Swap-by-swap review of a minibinder for an actinomycete SEFIR domain-containing protein

Target sequence: MQLPTVFISYIHDNDEHRDQVRKFARLLGDRRIHSENDFWLDPVRRDLGKWAERCIKNTDYTLVIASPRYRLVGNGEVSDDENEGGQWEVSILRDMLQRARSKWTKRILPVVLPGRTKAEIPDFLQPWGVTHYPVPTLDDEGIEELYRTLTLQPEHVRPELGPPLELPPKSGPGSPGWASGNRP

Starting binder: MSIADFLKSRKDELNREMIASLLRNARYSYRKAVKLLRSGGSREEVRKYLNQMIPYLNAAIKYARRL

Co-folded model of the target and the binder:
């Protein structure tokens, strides 16, 4: 079975956050979701901007990892020389949303890892207009909601609509016929 | 409650959570700096973690002013 690929967009708030993101990426890989991220990147790679843009365009989803730093960068609340790679990735994501909003709203998934909150999602990914995915534990149970979205396995199957309730007239007009006006 | 009041209330709630998150990041850097000082870690590493706290504290102050 061919499973989707993801790009993991995160900012290095601190070593604890980076270690959590690494564990998350490994958990996805253990469940056959391949991720592009800077943990597996060849250290001699020179053009990280082109690499990030290619990953965003060529993977099936971009997972935006919520963190205080990511929100600051995503809101433009950092200086020009801070988190330059993250600023570049945010600019790419903004551009994609501006050009093809309905497509990219479905492909960019905000993820909230253990100890994080939805308040750490940047404004351009507005939480009330974009579904976010809590991962309360770094295990199969914790990724269940996200994993269903990535693999198109819905938690609830949309039921077919039942027939409308047919109410006999009490004092109103007569019933409609079976065919156009006359019975054949 | 009006739609404007509801949106303001939600924004304030998210800003309070963001302040707590920024302070949690600063606390991590503080704890690392203290651990290095106690173990005789390099002056450069201690300064690195102290410097990492500053933008989080400044951002927390800015968010607090929005309440």
């Amino acid at each position: 079975m061919q499973l989707p690929t993801v790009f993991i967009s995160y900012i290095h708030d601190n070593d604890e956050h980076r270690d959590q993101v690494r564990k998350f990426a490994r958990l996805l890989g253990d469940r056959r979701i391949h991720s592009e991220n800077d943990f597996w990147l060849d250290p001699v790679r020179r053009d990280l901007g082109k690499w990030a843009e290619r990953c965003i365009k060529n993977t099936d989803y971009t997972l935006v990892i919520a963190s205080p730093r990511y929100r600051l960068v995503g809101n433009g609340e950092v200086s020009d020389d801070e988190n330059e790679g993250g600023q570049w990735e945010v600019s790419i994501l903004r551009d994609m949303l501006q050009r093809a909003r309905s497509k990219w709203t479905k492909r960019i998934l905000p993820v909230v890892l253990p100890g994080r909150t939805k308040a750490e999602i940047p404004d351009f990914l507005q939480p009330w207009g974009v579904t976010h995915y809590p991962v309360p534990t770094l295990d199969d149970e914790g990724i269940e909601e996200l994993y269903r979205t990535l693999t198109l396995q819905p938690e609830h199957v949309r039921p077919e609509l039942g027939p409308p309730l047919e109410l006999p007239p009490k004092s109103g007009p007569g019933s409609p016929g079976w065919a156009s006006g006359n019975r054949p | 409650m009006s739609i404007a009041d509801f949106l303001k209330s939600r924004k304030d709630e998210l800003n309070r959570e963001m302040i707590a998150s920024l302070l949690r990041n600063a606390r991590y850097s503080y704890r690392k700096a203290v651990k290095l000082l106690r173990s005789g870690g390099s002056r450069e590493e201690v300064r690195k973690y102290l410097n990492q706290m500053i933008p989080y504290l400044n951002a927390a102050i800015k968010y607090a002013r929005r309440l």

Every structure and every change in binding described here comes from computation, and none has been measured.

Candidate 1. The swaps are R10K, E17F and Y56F. In the starting binder, which is the first reference, Arg10 grazes target Trp128, Glu17 rests against Ala119, and Tyr56 hydrogen-bonds to the backbone of Asp13. The candidate scores far below the reference and is dropped. It has no reliable placement on the target. Removing the tyrosine hydroxyl or putting a bulky ring at 17 could each be responsible.

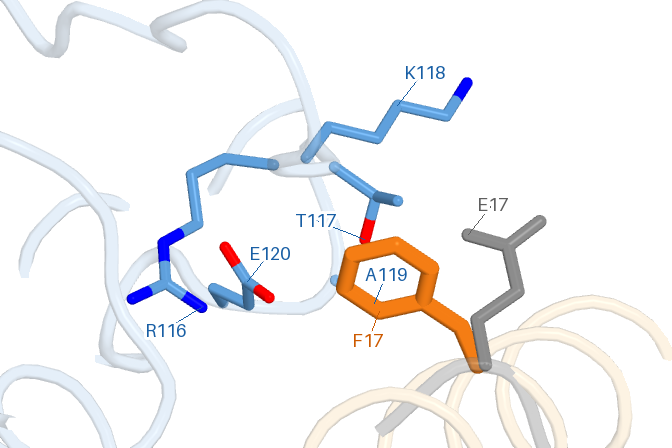
E17F near target Arg116 to Glu120, overlaid on the earlier pose, with the old side chain gray, the new one orange and target residues blue. Here and below, any dashes link polar atoms that lie close in one sampled model; the text follows the consensus of the predictions, so the two can differ.

Candidate 2. N25R, Y49F and Y56E alter three polar contacts. Binder Asn25 hydrogen-bonds to target Asp13 and Arg116 and touches Pro68, Tyr49 bonds to Asp15, and Tyr56 to the Asp13 backbone. The modelled interaction gets much weaker, and no trustworthy pose emerges. Charge clashes are plausible, since Arg25 would face target Arg116 and Glu56 would approach Asp13, while Phe49 lacks a hydroxyl to donate.

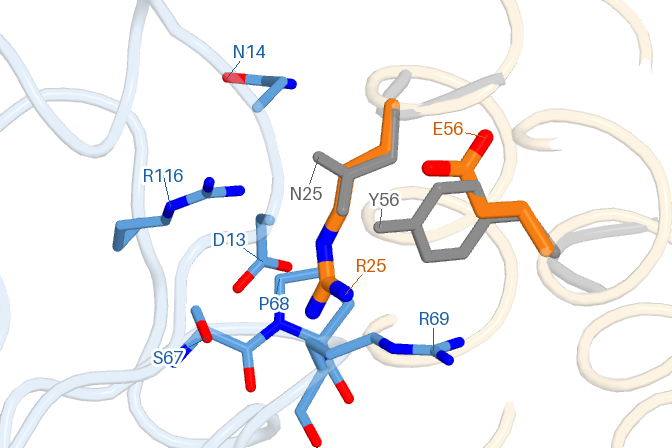
N25R and Y56E overlaid on the earlier pose, near target Asp13, Pro68, Arg69 and Arg116.

Candidate 3. R24Y replaces a binder arginine that skims target Gly115 and Glu120, and N25D acidifies the asparagine bridging Asp13 and Arg116. This pair lands far below the reference, with its position unresolved. Together the swaps remove a positive charge and add a negative one near target carboxylates, which may be too much at once.

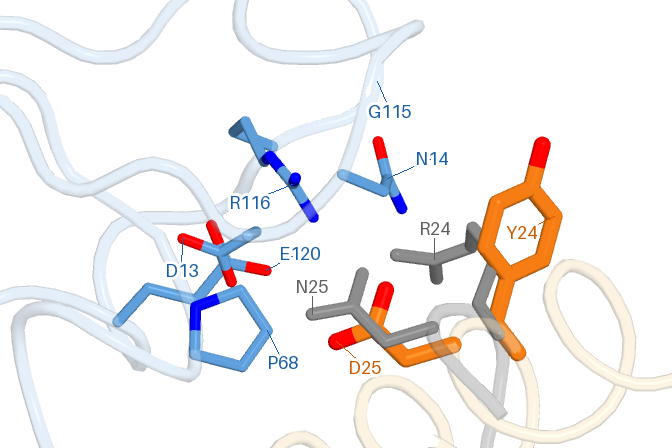
R24Y and N25D overlaid on the earlier pose, near target Asp13, Gly115, Arg116 and Glu120.

Candidate 4. The swaps are Y28N, P55H and Y63I. Binder Tyr28 lies against target Asn14 and Glu16, Pro55 brushes Arg69 and Glu82, and Tyr63 hydrogen-bonds to Arg71 and Glu77. Predicted binding gets weaker, so the starting binder stays. His55 bonds to target Arg69, but Asn28 holds no steady contact and Ile63 only grazes Arg71. Binder Asn25 also loses Asp13 and Pro68. The reach of the two tyrosines probably matters more than the contacts gained.

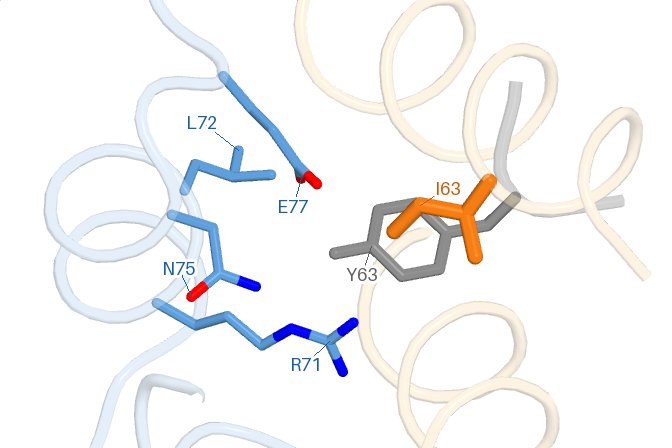
Y63I beside target Arg71, Leu72, Asn75 and Glu77.

Candidate 5. L22A, A59S and R66N change the binder leucine touching target Pro68, the alanine touching Leu72, and the arginine salt-bridged to Glu77. The result scores far below the reference. The model cannot settle on a pose, perhaps because the swaps shrink one nonpolar contact, make another polar and remove a charge pair.

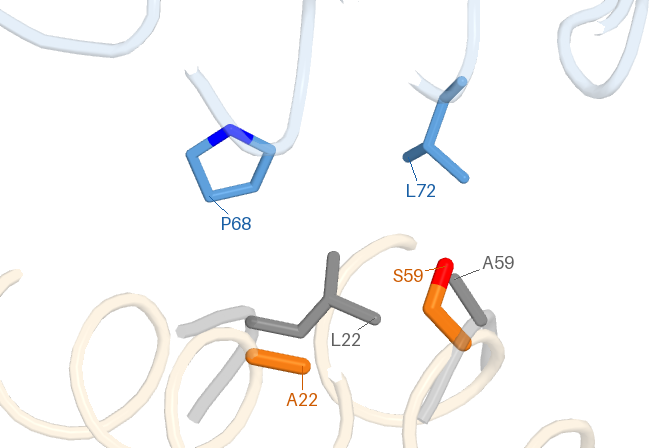
L22A and A59S overlaid on the earlier pose, beside target Pro68 and Leu72.

Candidate 6. S21A removes the binder hydroxyl that bonds to target Glu120, while R24Y again replaces the arginine skimming Gly115 and Glu120. The modelled interaction gets much weaker, leaving no dependable pose. Target Glu120 would lose both a donor and a nearby positive charge. R24Y is shared with candidate 3, which makes it a suspect, though it is never tested alone.

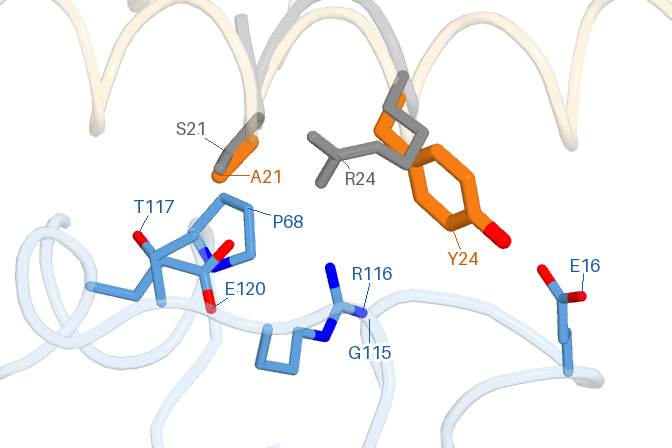
S21A and R24Y overlaid on the earlier pose, near target Gly115, Arg116, Thr117 and Glu120.

Candidate 7. L14N replaces a binder leucine resting on target Lys118 and Ala119, and R24K shortens the side chain near Gly115 and Glu120. The modelled interaction gets stronger, and this becomes the reference. Binder Asn14 keeps the Ala119 contact and hydrogen-bonds to target Arg71, as binder Asn15 now does too. Lys24 bonds to the Gly115 backbone, and Tyr63 settles against Arg71. Better-matched polar groups likely explain the gain, but neither swap can claim it alone.

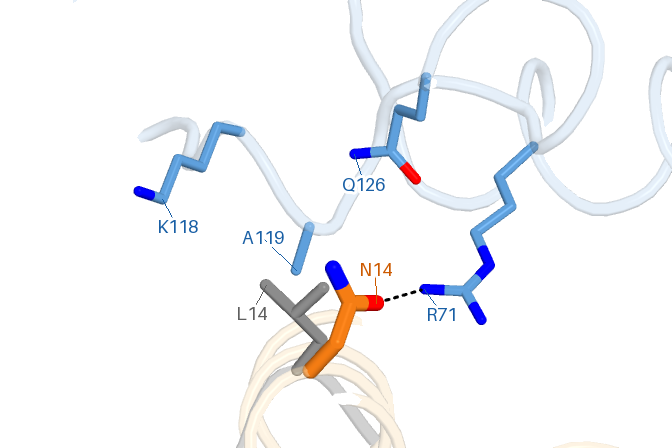
L14N among target Arg71, Lys118, Ala119 and Gln126.

Candidate 8. P55F is the only swap, at a proline in the binder's second helix that just reaches target Arg69. It scores above the reference and is carried forward. Phe55 lies against target Arg69 and Leu72. A broad ring suits both leucine and the long flank of arginine, so it probably covers surface that proline leaves open. Removing proline may also steady the helix.

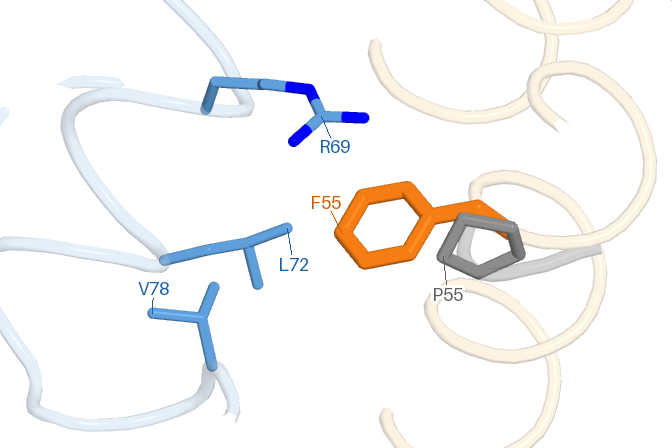
P55F beside target Arg69, Leu72 and Val78.

Candidate 9. N14H puts a ring in place of the binder asparagine that bonds to target Arg71 and touches Ala119. Predicted binding gets weaker, and Asn14 stays. His14 still bonds to Arg71 and adds a bond to the Ala119 backbone, but binder Asn15 and Tyr63 each give up a contact with Arg71. The larger side chain seems to gain at its neighbours' expense.

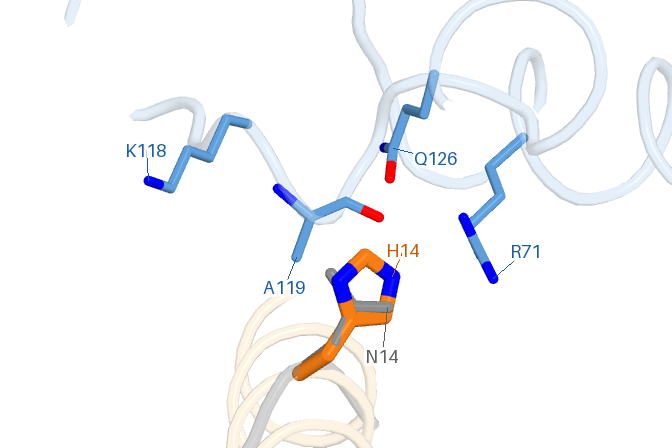
N14H among target Arg71, Lys118, Ala119 and Gln126.

Candidate 10. The swaps are S21T, F55H and Y63F. Binder Ser21 bonds to target Glu120, Phe55 covers Arg69 and Leu72, and Tyr63 bonds to and leans on Arg71 and Glu77. Though each change looks conservative, the candidate scores far below the reference and has no convincing pose. Branching at 21, a more polar ring at 55 and the missing hydroxyl at 63 could all contribute.

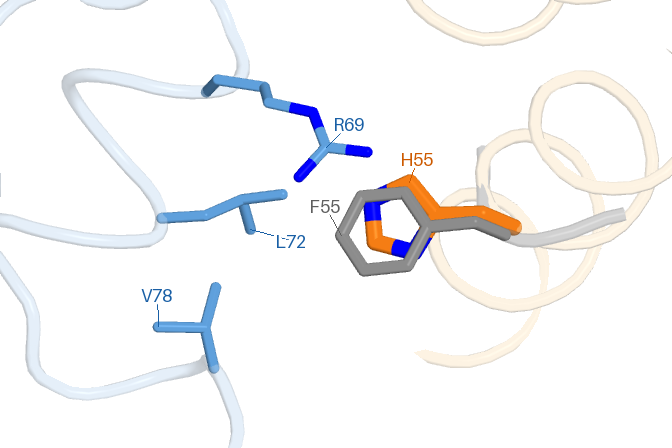
F55H overlaid on the earlier pose, beside target Arg69, Leu72 and Val78.

Candidate 11. R10I, Y28H and Y49R replace binder Arg10, which grazes target Trp128, Tyr28, which lies on Asn14 and Glu16, and Tyr49, now only lightly touching Asp15. The modelled interaction gets much weaker. The binder adopts a different pose, in which His28 brushes target Gln2 and neither Ile10 nor Arg49 finds a lasting partner. The two tyrosines may help hold the original orientation.

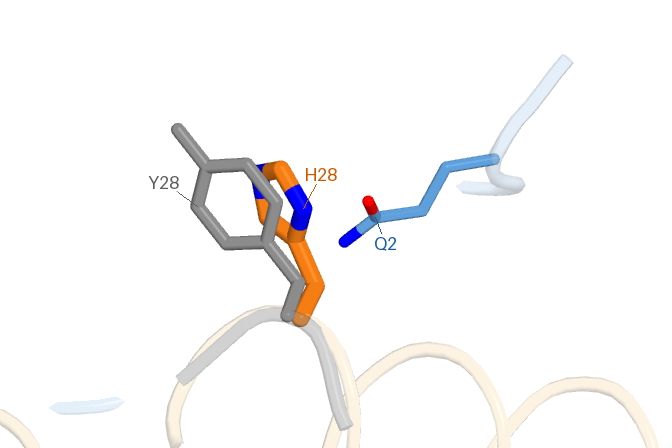
Y28H near target Gln2, with the old binder overlaid on the new pose.

Candidate 12. I3P changes a binder residue with no regular target contact, and N25D revisits the asparagine touching target Asp13, Arg116 and Pro68. The candidate scores level with the reference and is not kept. Asp25 forms a salt bridge with Arg116 but sits close to the like-charged Asp13, so attraction and repulsion may cancel. This tolerance adds to the suspicion of R24Y in candidate 3, although the reference has changed since.

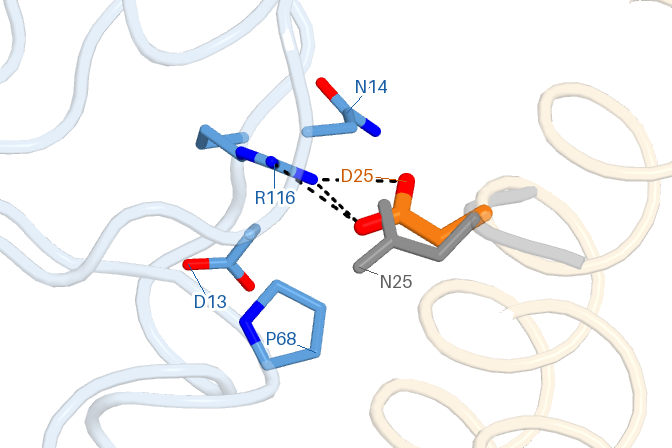
N25D among target Asp13, Asn14, Pro68 and Arg116.

Candidate 13. N14H returns with M18F. Binder Asn14 contacts target Arg71 and Ala119, and Met18 rests on Pro68, Arg71 and Leu72. Predicted binding is about unchanged, so the reference stands. Phe18 keeps the methionine's partners and extends to Ala119 and Glu120, while His14 leaves Arg71 and lies against Ala119, Pro127 and Trp128. Since N14H alone is unfavorable, M18F appears to make up the loss.

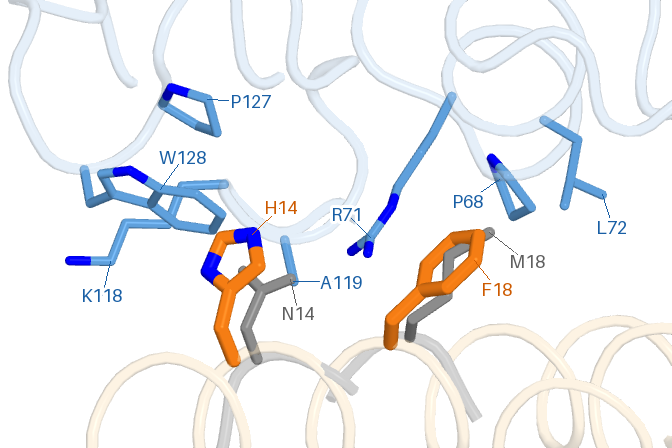
M18F and N14H near target Pro68, Arg71, Leu72, Ala119, Pro127 and Trp128.

Candidate 14. The swaps are N15K, E17T and F55A. Binder Asn15 bonds to target Arg71, Glu17 bonds to Thr117, and Phe55 covers Arg69 and Leu72. This combination falls far below the reference, and its placement is uncertain. Lys15 would bring positive charge toward Arg71, Thr17 may be too short for its partner, and Ala55 gives up the ring that helps in candidate 8.

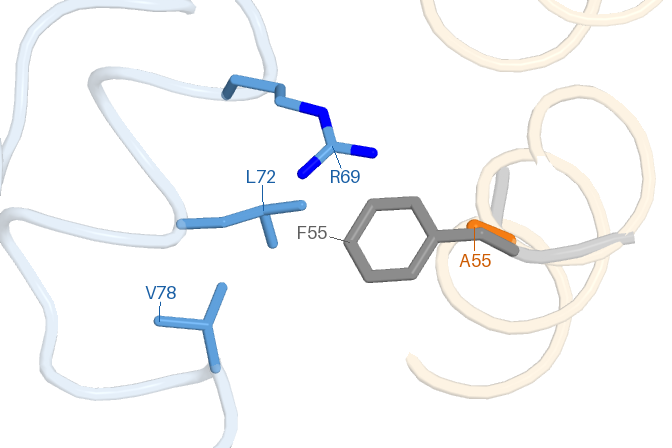
F55A overlaid on the earlier pose, beside target Arg69, Leu72 and Val78.

Candidate 15. Here the swaps are K11Q, M18F and R66K. Binder Lys11 has no stable partner, Met18 rests on target Pro68, Arg71 and Leu72, and Arg66 pairs with Glu77 but lies near the like-charged Arg71. The modelled interaction gets stronger, making this the new reference. Phe18 again extends to Ala119 and Glu120, Lys66 keeps the salt bridge without crowding Arg71, and Gln11 grazes Arg71. Wider packing and less repulsion probably outweigh the loss of binder Leu22's contact with Pro68 and Tyr63's bond to Arg71, though the credit cannot be divided.

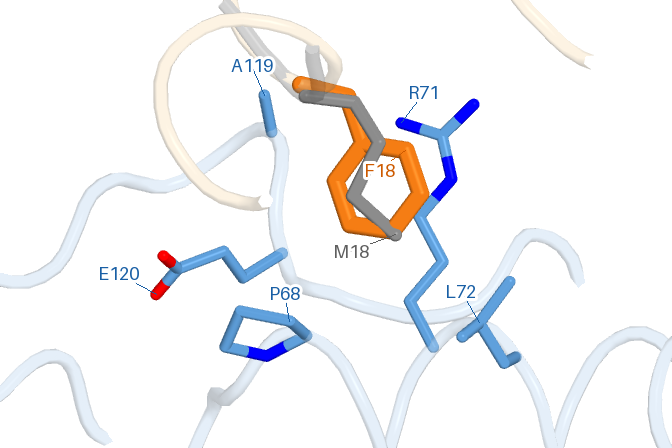
M18F among target Pro68, Arg71, Leu72, Ala119 and Glu120.

Candidate 16. Q52E adds a charge to a binder residue that only skims target Asp13. It scores about the same as the reference and is left behind. Glu52 is just as marginal a contact, presumably too peripheral for the like charges to matter much.

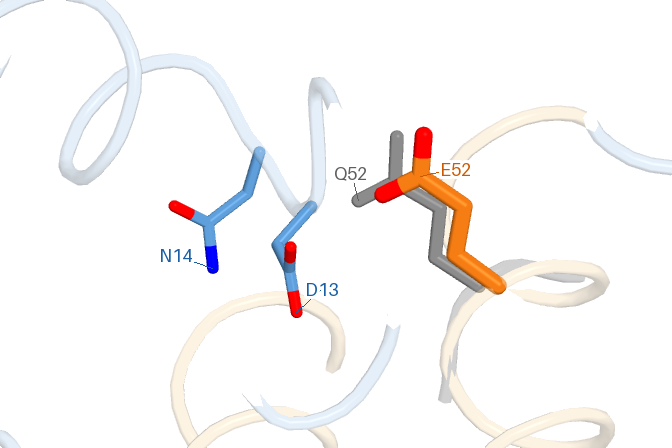
Q52E near target Asp13 and Asn14.

Candidate 17. E17D and F55I both shorten a side chain. Binder Glu17 bonds to target Thr117 and touches Ala119, while Phe55 now spans Arg69, Leu72, Val78 and Glu82. The candidate scores below the reference and is dropped. Asp17 merely grazes Ala119, and Ile55 retains only Arg69. Lost reach at one or both positions is the likely cause, and a new bond from binder Tyr63 to target Asn75 does not compensate.

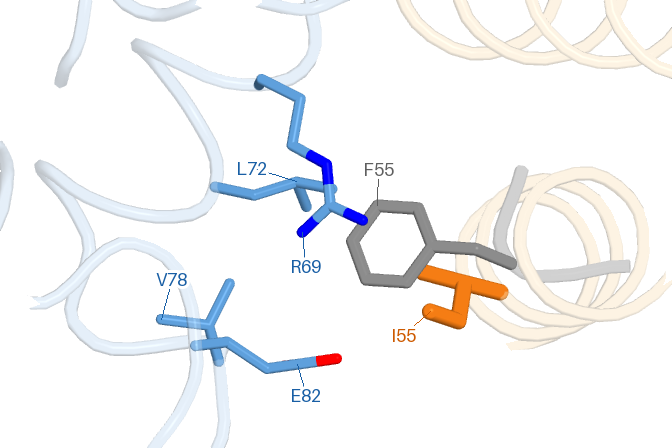
F55I beside target Arg69, Leu72, Val78 and Glu82.

The best design is candidate 15, which carries K11Q, L14N, M18F, R24K, P55F and R66K. It scores far above the starting binder, and its interface is predicted with confidence.

Final binder: MSIADFLKSRQDENNREFIASLLKNARYSYRKAVKLLRSGGSREEVRKYLNQMIFYLNAAIKYARKL

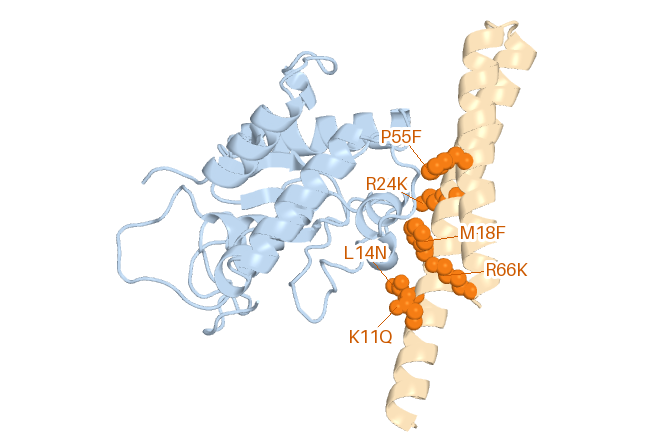
The final complex, with the target pale blue, the binder pale orange and the side chains that differ from the start as orange spheres.

The predictions favor aromatic cover of the target's helical patch from Pro68 to Leu72. Binder Phe18 spans from there to Ala119 and Glu120, Phe55 covers Arg69, Leu72, Val78 and Glu82, and the small Ala59 sits against Leu72. The evidence is clearest for Phe55, whose gain is seen on its own.

Around that patch, the predictions favor polar side chains of the right length. Binder Asn14 and Asn15 bond to target Arg71, Glu17 reaches Thr117, Ser21 meets Glu120, Lys24 meets the Gly115 backbone, and Lys66 pairs with Glu77. Asn25 bridges the oppositely charged Asp13 and Arg116, where aspartate appears tolerated but no better. Binder tyrosines supply rings and hydroxyls: Tyr28 against target Asn14 and Glu16, Tyr49 at Asp15, Tyr56 at Asp13 and Arg69, and Tyr63 at Arg71 and Glu77.

The predictions argue against histidine at binder position 14 and, less directly, against shortening 17 or 55, placing tyrosine at 24, adding positive charge near target Arg71 or Arg116, or replacing the interface tyrosines. These latter warnings come from grouped swaps, so they are cautions about combinations and do not settle the effect of any single residue.